Target, a ferrous iron transporter FeoA-like domain-containing protein: MLSRSSDAVPLPLTDPSRPVVCVKVVAGHRLRQRLADLGIVPGTELNVVRPHAPGGPLVVEVRGSRLALGQGMAHGILVVPADTDGS

Starting binder, a 126-residue nanobody: QVQLQESGGGLVMTGGSLRLSCAVSGRTFSVSRMAWFRQAPGKEREFVSGMIVRVGYTYSADSVKDRFTISRDKTKNTVYLQMNSLKPEDTAVYYCAAGIRAGSGYADTVSDVDYWGQGTQVTVSS

Modelled complex:
Amino acid sequence: MLSRSSDAVPLPLTDPSRPVVCVKVVAGHRLRQRLADLGIVPGTELNVVRPHAPGGPLVVEVRGSRLALGQGMAHGILVVPADTDGS
Amino acid sequence: QVQLQESGGGLVMTGGSLRLSCAVSGRTFSVSRMAWFRQAPGKEREFVSGMIVRVGYTYSADSVKDRFTISRDKTKNTVYLQMNSLKPEDTAVYYCAAGIRAGSGYADTVSDVDYWGQGTQVTVSS
Repeated sequence: MLSRSSDAVPLPLTDPSRPVVCVKVVAGHRLRQRLADLGIVPGTELNVVRPHAPGGPLVVEVRGSRLALGQGMAHGILVVPADTDGS
Repeated sequence: QVQLQESGGGLVMTGGSLRLSCAVSGRTFSVSRMAWFRQAPGKEREFVSGMIVRVGYTYSADSVKDRFTISRDKTKNTVYLQMNSLKPEDTAVYYCAAGIRAGSGYADTVSDVDYWGQGTQVTVSS
């Protein structure tokens, strides 16, 4: 219930090196498909490894692999903090 | 194996409220998504409301998002559907649903559901 009061934020705005969970992808159909092909869908856990420099990619870790995400892709990924008490 | 048991269905007047419960048992640690679906006579089973269990993030079909709220009591392994401002078109059998695949999106289609409850009838009369 309280998850609605805990607003999801775009991935680039999160604290680096803290795990987050994707809860929504706000993008056109084509970009949503590209993110899905990379394994980024609602429910995917992400960790920001390197915050990007202005104009550069954001590096995230997904299932043990590192991905470089451009600003447009990254801003379309809305996340919330991961539940440390989860399974 | 995950077992789902719904309760709380019944007859209610238009404008009324009803809360459905779904008791979750078995290998509950494997459940990544909980959802409610419904099926009216002569129609296909449709998504109503769901939750990403790990973080408690909820989402609902547009037709019910202002009236229905999914919630969970982690200590009782129970998921609820609070239904307010009920209308005759909400009349249906309501099913509790569980998905076990992590990262599988919202589990908002029948093909994404791994376990179903038996269903509980909700009838809204005028």

The site combined a nonpolar strand surface on the target (V21, V23, V80) with the neighbouring P42 and G43, the acidic E45, and a loop running from A82 to G86. The nanobody met it mainly through CDR2, with help from CDR1 and CDR3. Numbering is sequential along each chain, not by an antibody scheme. All structures and binding outcomes here were computed, not measured. Each mutant was built on the best binder so far, called the parent sequence.

## Mutant 1

The edit I52→R replaced a CDR2 isoleucine that rested against target V23, P42 and G43. It was predicted to be very harmful and was dropped. No reliable pose emerged, but a long, charged side chain probably suited this largely nonpolar patch badly.

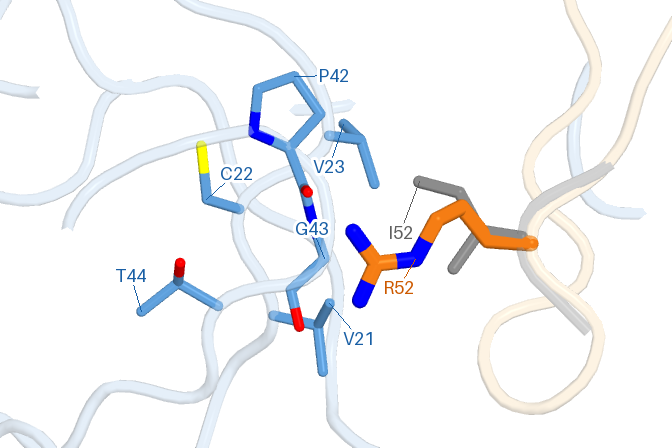
I52→R laid onto the parent's pose, with the old side chain in gray, the new in orange, and target residues including V23, P42 and G43 in blue. Dashes in these pictures mark polar contacts in a single prediction; a bond that most other predictions lack is treated as absent in the text.

## Mutant 2

Next came I52→M/V55→I/T58→E/G105→I. Besides the contacts at I52, binder V55 lay against target V21, V80 and A82, T58 hydrogen-bonded to target R4, and G105 shared a backbone hydrogen bond with target P42. The mutant was a far poorer predicted binder and was set aside. It could not be placed with confidence. Crowding at 52, 55 or 105 was plausible, though no single edit could be blamed.

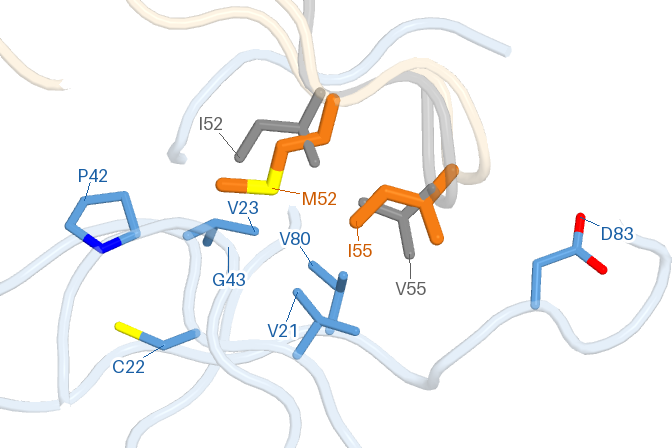
V55→I and I52→M near target V21, V23, P42 and V80.

## Mutant 3

I52→V took one carbon off the side chain facing target V23, P42 and G43. The edit was predicted to be harmless but no improvement, so the parent sequence stayed. Valine still reached target V23 and P42 in a shifted pose. Binder Y57 picked up target A8 and binder Y106 picked up target V25, while binder V55 lost target A82. These gains and losses may have balanced.

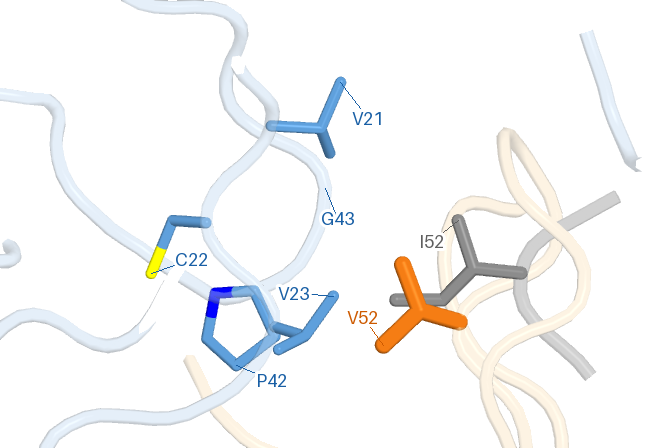
I52→V beside target V23, P42 and G43.

## Mutant 4

I52→R/V55→P/G103→D/G105→I changed two nonpolar CDR2 contacts and two CDR3 glycines. G103 had only grazed target V41, P42 and T44, while G105 bonded to the backbone of target P42. The predicted effect was strongly negative, and nothing was kept. There was no dependable pose to inspect. Arginine at 52 had been very damaging alone and may have been enough here.

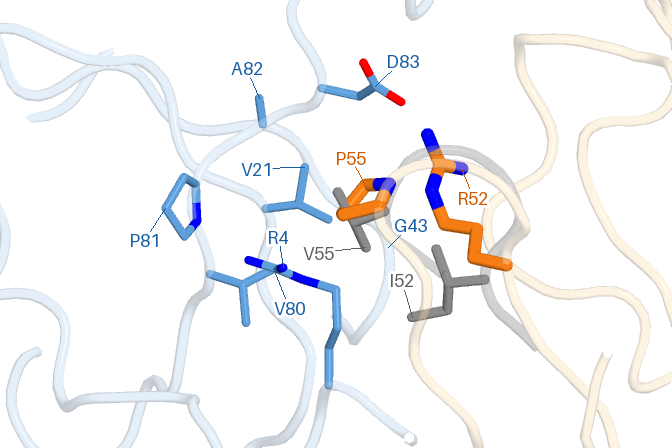
V55→P and I52→R with target V21, G43, V80 and A82.

## Mutant 5

I52→Y/R54→K put an aromatic ring at the position facing target V23 and P42. It also replaced an arginine that formed a salt bridge with target E45 and a hydrogen bond to the backbone of target D83. The pair was predicted to be very harmful and was discarded, leaving no trustworthy pose. Tyrosine may have been too bulky, or lysine may have kept the charge without arginine's hydrogen-bonding geometry.

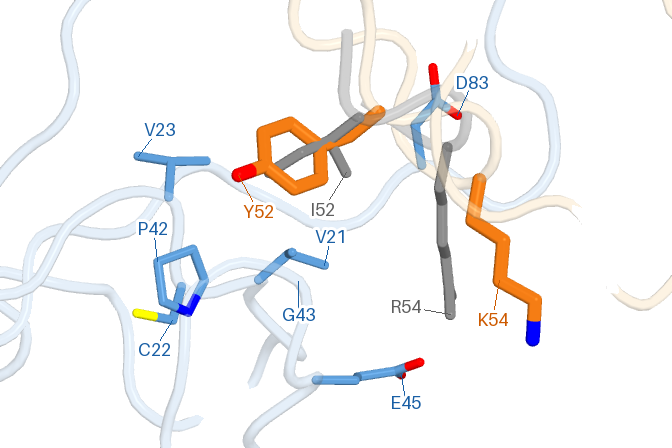
I52→Y/R54→K near target V23, P42, E45 and D83.

## Mutant 6

I52→L/T58→S rearranged the branching of one side chain and trimmed another, the threonine bonded to target R4. The predicted effect was neutral, and the parent sequence was retained. Leucine preserved the contacts with target V23, P42 and G43, while serine merely brushed target S3. Position 52 seemed to accept similarly sized aliphatic residues, and the bond to target R4 looked dispensable.

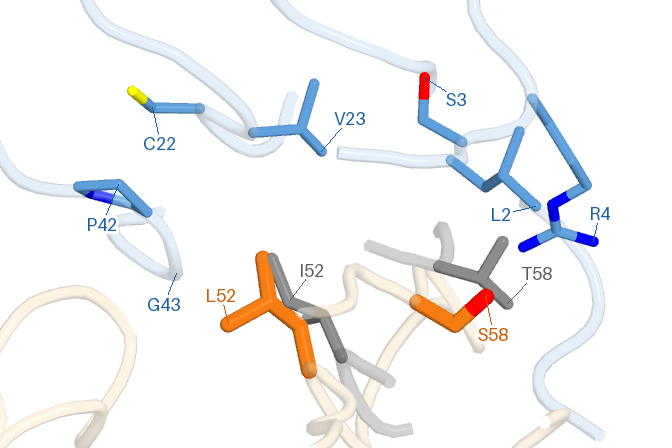
I52→L/T58→S with target S3, R4, V23 and P42.

## Mutant 7

R54→N exchanged the arginine that held target E45 and the D83 backbone for a short, neutral amide. This gave a poorer predicted binder, which was not carried forward. Its pose was uncertain, but asparagine could not form the salt bridge and may have been too short to substitute a good hydrogen bond.

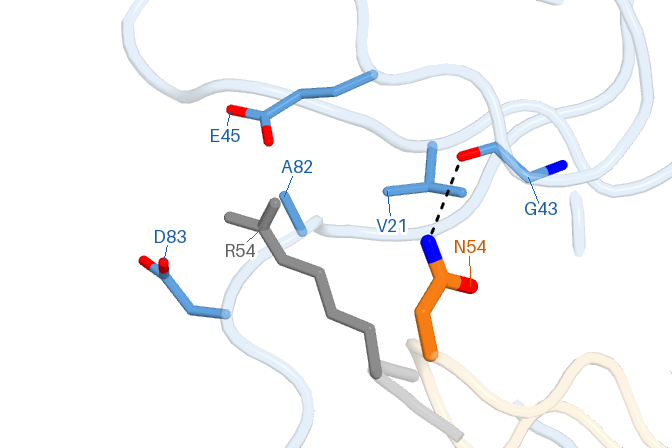
R54→N near target E45, A82 and D83.

## Mutant 8

In I52→L/G56→H/T58→V/Y106→F, edits at the contacts with target V23 and R4 were joined by two at new positions. Binder G56 had skimmed target S3, and Y106 had leaned on target P42 while hydrogen-bonding to the backbone of target V23. Predicted binding fell sharply, and the set was rejected. No convincing pose was found. Since leucine at 52 had been tolerated, suspicion fell on the other edits, perhaps the lost glycine flexibility or tyrosine hydroxyl.

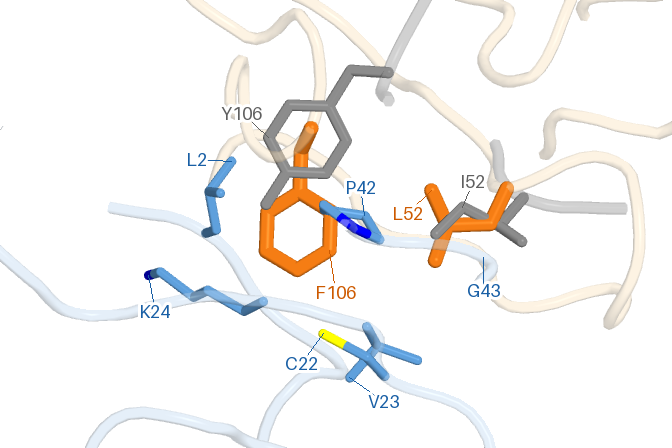
I52→L and Y106→F beside target V23, K24 and P42.

## Mutant 9

R54→Q/T58→R altered the binder's partners for target E45 and D83, and for target R4. Together the edits were predicted to be harmless, without displacing the parent sequence. Q54 hydrogen-bonded to target E45, and R58 found no lasting partner. As the pose moved, binder Y106 gained target K24, and binder I52 lost target P42 and G43. Glutamine's greater reach may explain the contrast with asparagine, although the second edit clouded the comparison.

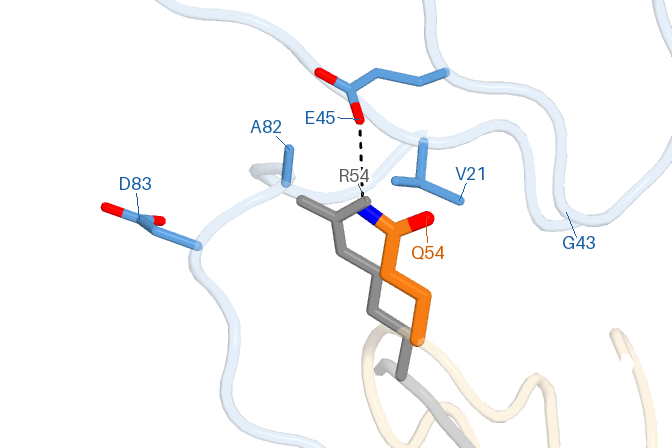
R54→Q with target E45, A82 and D83.

## Mutant 10

V55→Q/G103→R introduced polar side chains where valine had sat against target V21, V80 and A82, and where glycine had lightly touched target V41, P42 and T44. The result was a much poorer predicted binder, and it was dropped. The complex could not be modelled reliably. Burying an amide among valines may have been costly, or arginine may have lacked room.

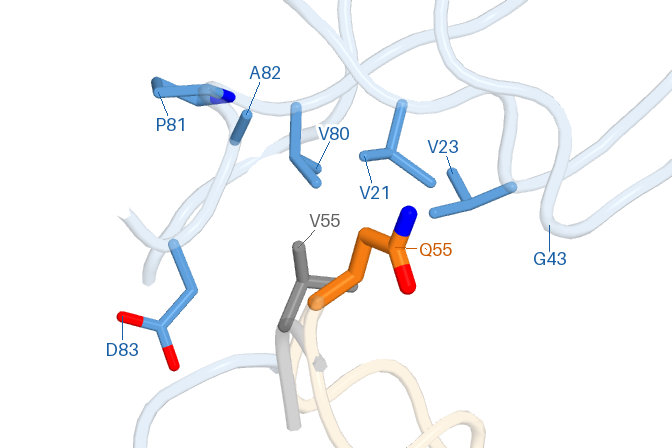
V55→Q laid onto the parent's pose, near target V21, V80 and A82.

## Mutant 11

T58→P replaced the threonine that hydrogen-bonded to target R4. The edit was predicted to be helpful and entered the parent sequence. Proline made no stable target contact itself. Instead, binder R54 gained a hydrogen bond to the backbone of target A82, Y57 reached target V80, and framework R72 formed a salt bridge with target D85, while I52 lost target G43. Proline restricts the backbone and may have held CDR2 in a shape that served its neighbours.

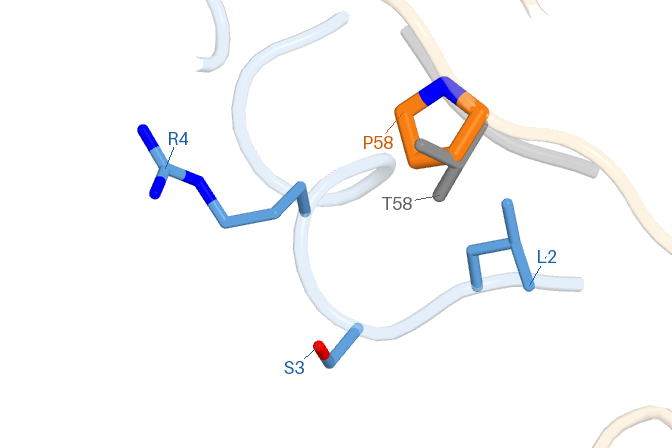
T58→P beside target L2, S3 and R4.

## Mutant 12

G56→F added a large ring at a CDR2 position with no persistent target contact in the new parent sequence. The predicted effect was negative, so glycine stayed. Phenylalanine did touch target D85, but a nonpolar ring is a poor partner for a carboxylate. The loop may also have needed glycine's backbone freedom.

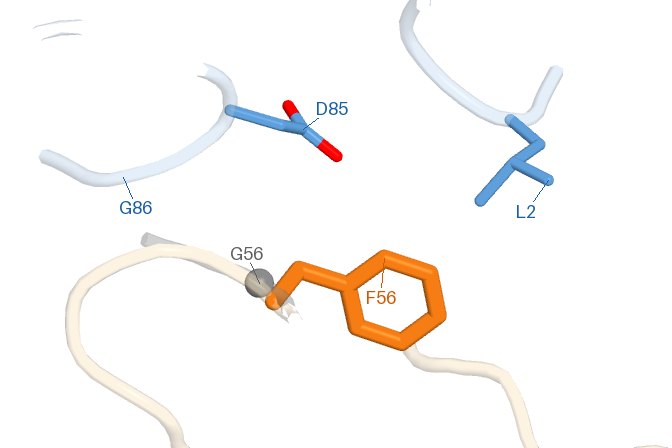
G56→F with target L2, D85 and G86.

## Mutant 13

I52→A/R54→I/Y57→H/Y59→K rewrote much of CDR2. Binder I52 had touched target V23 and P42, R54 had engaged target V21, E45 and A82, and Y57 had covered target A8, V23 and V80. Y59 had no regular partner. The combination was predicted to be very harmful and was abandoned. No credible pose remained, probably because nonpolar packing and the salt bridge were disrupted together.

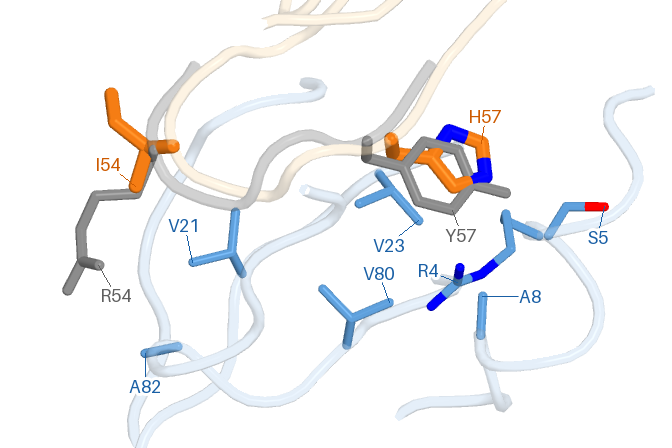
R54→I and Y57→H laid onto the parent's pose, near target A8, V21, V23 and V80.

## Mutant 14

V55→W/G103→Y put aromatics in place of a valine nestled among target V21, V80, A82 and T84 and a glycine just brushing target V41 and P42. This was a far poorer predicted binder, and the parent sequence stood. Its placement was unresolved. Tryptophan may have overfilled the valine's space, but the tyrosine could also have been responsible.

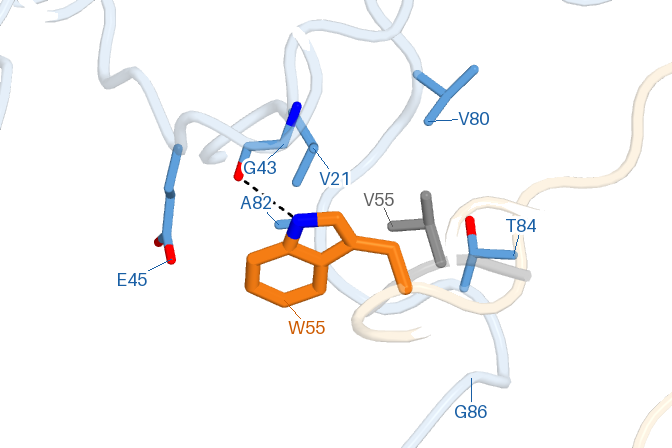
V55→W near target V21, V80, A82 and T84.

## Mutant 15

V31→I/Y106→E changed a CDR1 residue with no steady hold on the target, along with the tyrosine that engaged target P42 and the V23 backbone. The predicted effect was positive, and both edits were carried forward. Neither new residue made a lasting target contact, and binder I52 lost target P42. The contacts did not explain the gain.

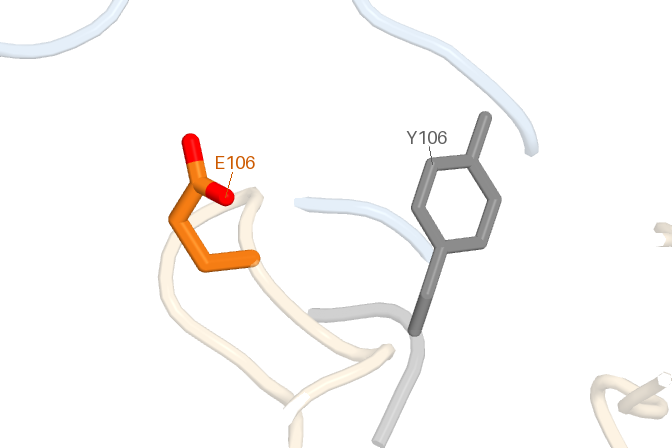
Y106→E with the old binder laid onto the new pose and no target residue close enough to draw.

## Mutant 16

R33→N/S104→M/E106→Y/T109→S edited four residues that lacked stable target contacts in the parent sequence, returning tyrosine to 106. The mutant was a better predicted binder and became the parent sequence. Y106 again lay on target P42 and bonded to the backbone of target V23. The pose shifted: binder I52 regained target P42, V55 formed a backbone hydrogen bond with target G86, and framework K74 made a salt bridge with target D85. Binder R54 lost target V21 and S87. The restored tyrosine was a plausible contributor, but its effect was not isolated.

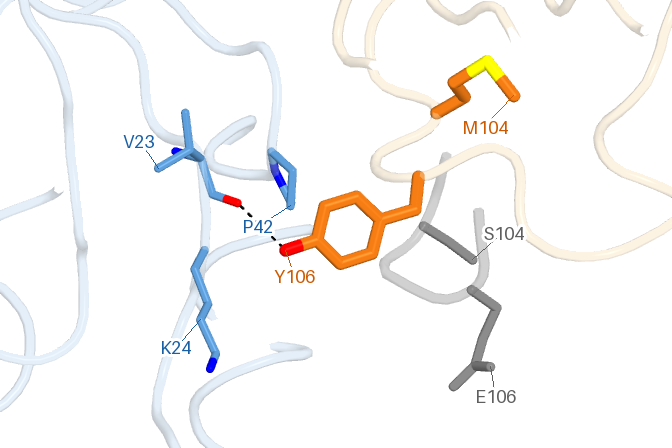
E106→Y and S104→M near target V23, K24 and P42, with the old binder laid onto the new pose.

## Mutant 17

I52→L/G105→S changed the isoleucine against target V23 and P42 and a glycine that by then only grazed target V41 and P42. The pair was predicted to be very harmful and was not kept. Leucine held the same contacts and serine made no consistent one, while the links from binder V55 to target G86 and binder K74 to target D85 disappeared. Leucine had been tolerated in an earlier background, so the likelier cause was a CDR3 shape that depended on glycine.

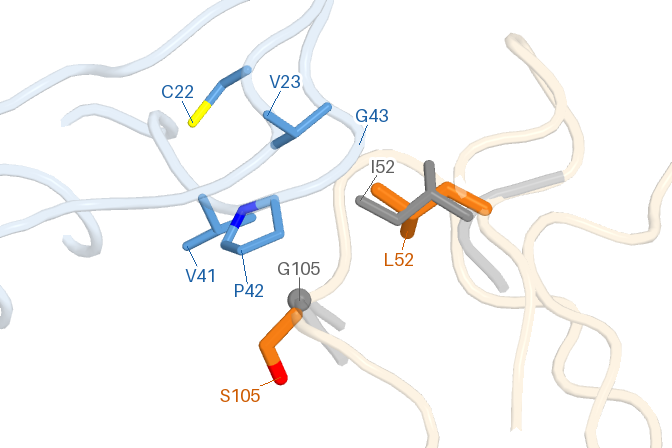
I52→L/G105→S beside target V23, V41 and P42.

## The resulting design

The best sequence overall was mutant 16: QVQLQESGGGLVMTGGSLRLSCAVSGRTFSISNMAWFRQAPGKEREFVSGMIVRVGYPYSADSVKDRFTISRDKTKNTVYLQMNSLKPEDTAVYYCAAGIRAGMGYADSVSDVDYWGQGTQVTVSS

It differed from the start by V31→I/R33→N/T58→P/S104→M/T109→S and was a far better predicted binder, with a confidently modelled interface. None of these five residues held a steady target contact, so any benefit from them was probably indirect. Only T58→P was tested alone.

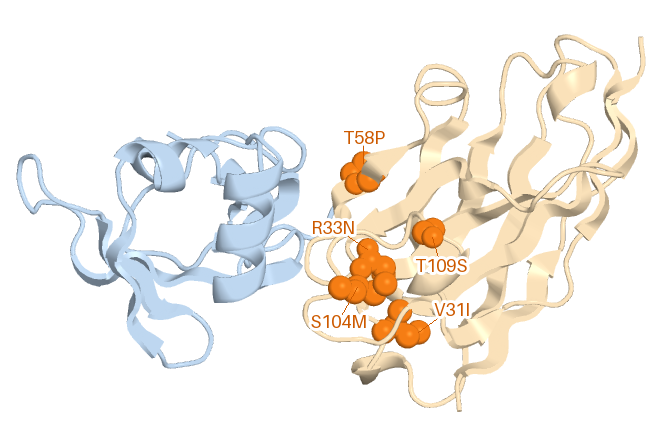
The final complex, with the target in pale blue, the binder in pale orange, and side chains that differ from the start as orange spheres.

## What the predictions favored

The predictions favored a binder whose CDR2 covered the target's nonpolar surface. Position 52 suited a branched aliphatic residue against target V23 and P42, with valine and leucine about matching isoleucine in the starting background. Valine at 55 fitted among target V21, V80, A82 and T84, and tyrosine at 57 covered target V23 and V80. Proline at 58 appeared to support this arrangement.

Around that core, the target's acidic residues were met by long hydrogen-bond donors: arginine at binder 54 for target E45, with glutamine tolerated in one pairing, and framework K74 for target D85. Tyrosine at binder 106 offered both a ring for target P42 and a hydrogen bond to the V23 backbone, although one improved mutant did without it.

The predictions argued most directly against arginine at 52, asparagine at 54 and phenylalanine in place of glycine at 56. Every mutant that replaced binder V55, G103 or G105 also fared far worse. Those edits always came with others, so the evidence was weaker, but it favored keeping that valine and both glycines.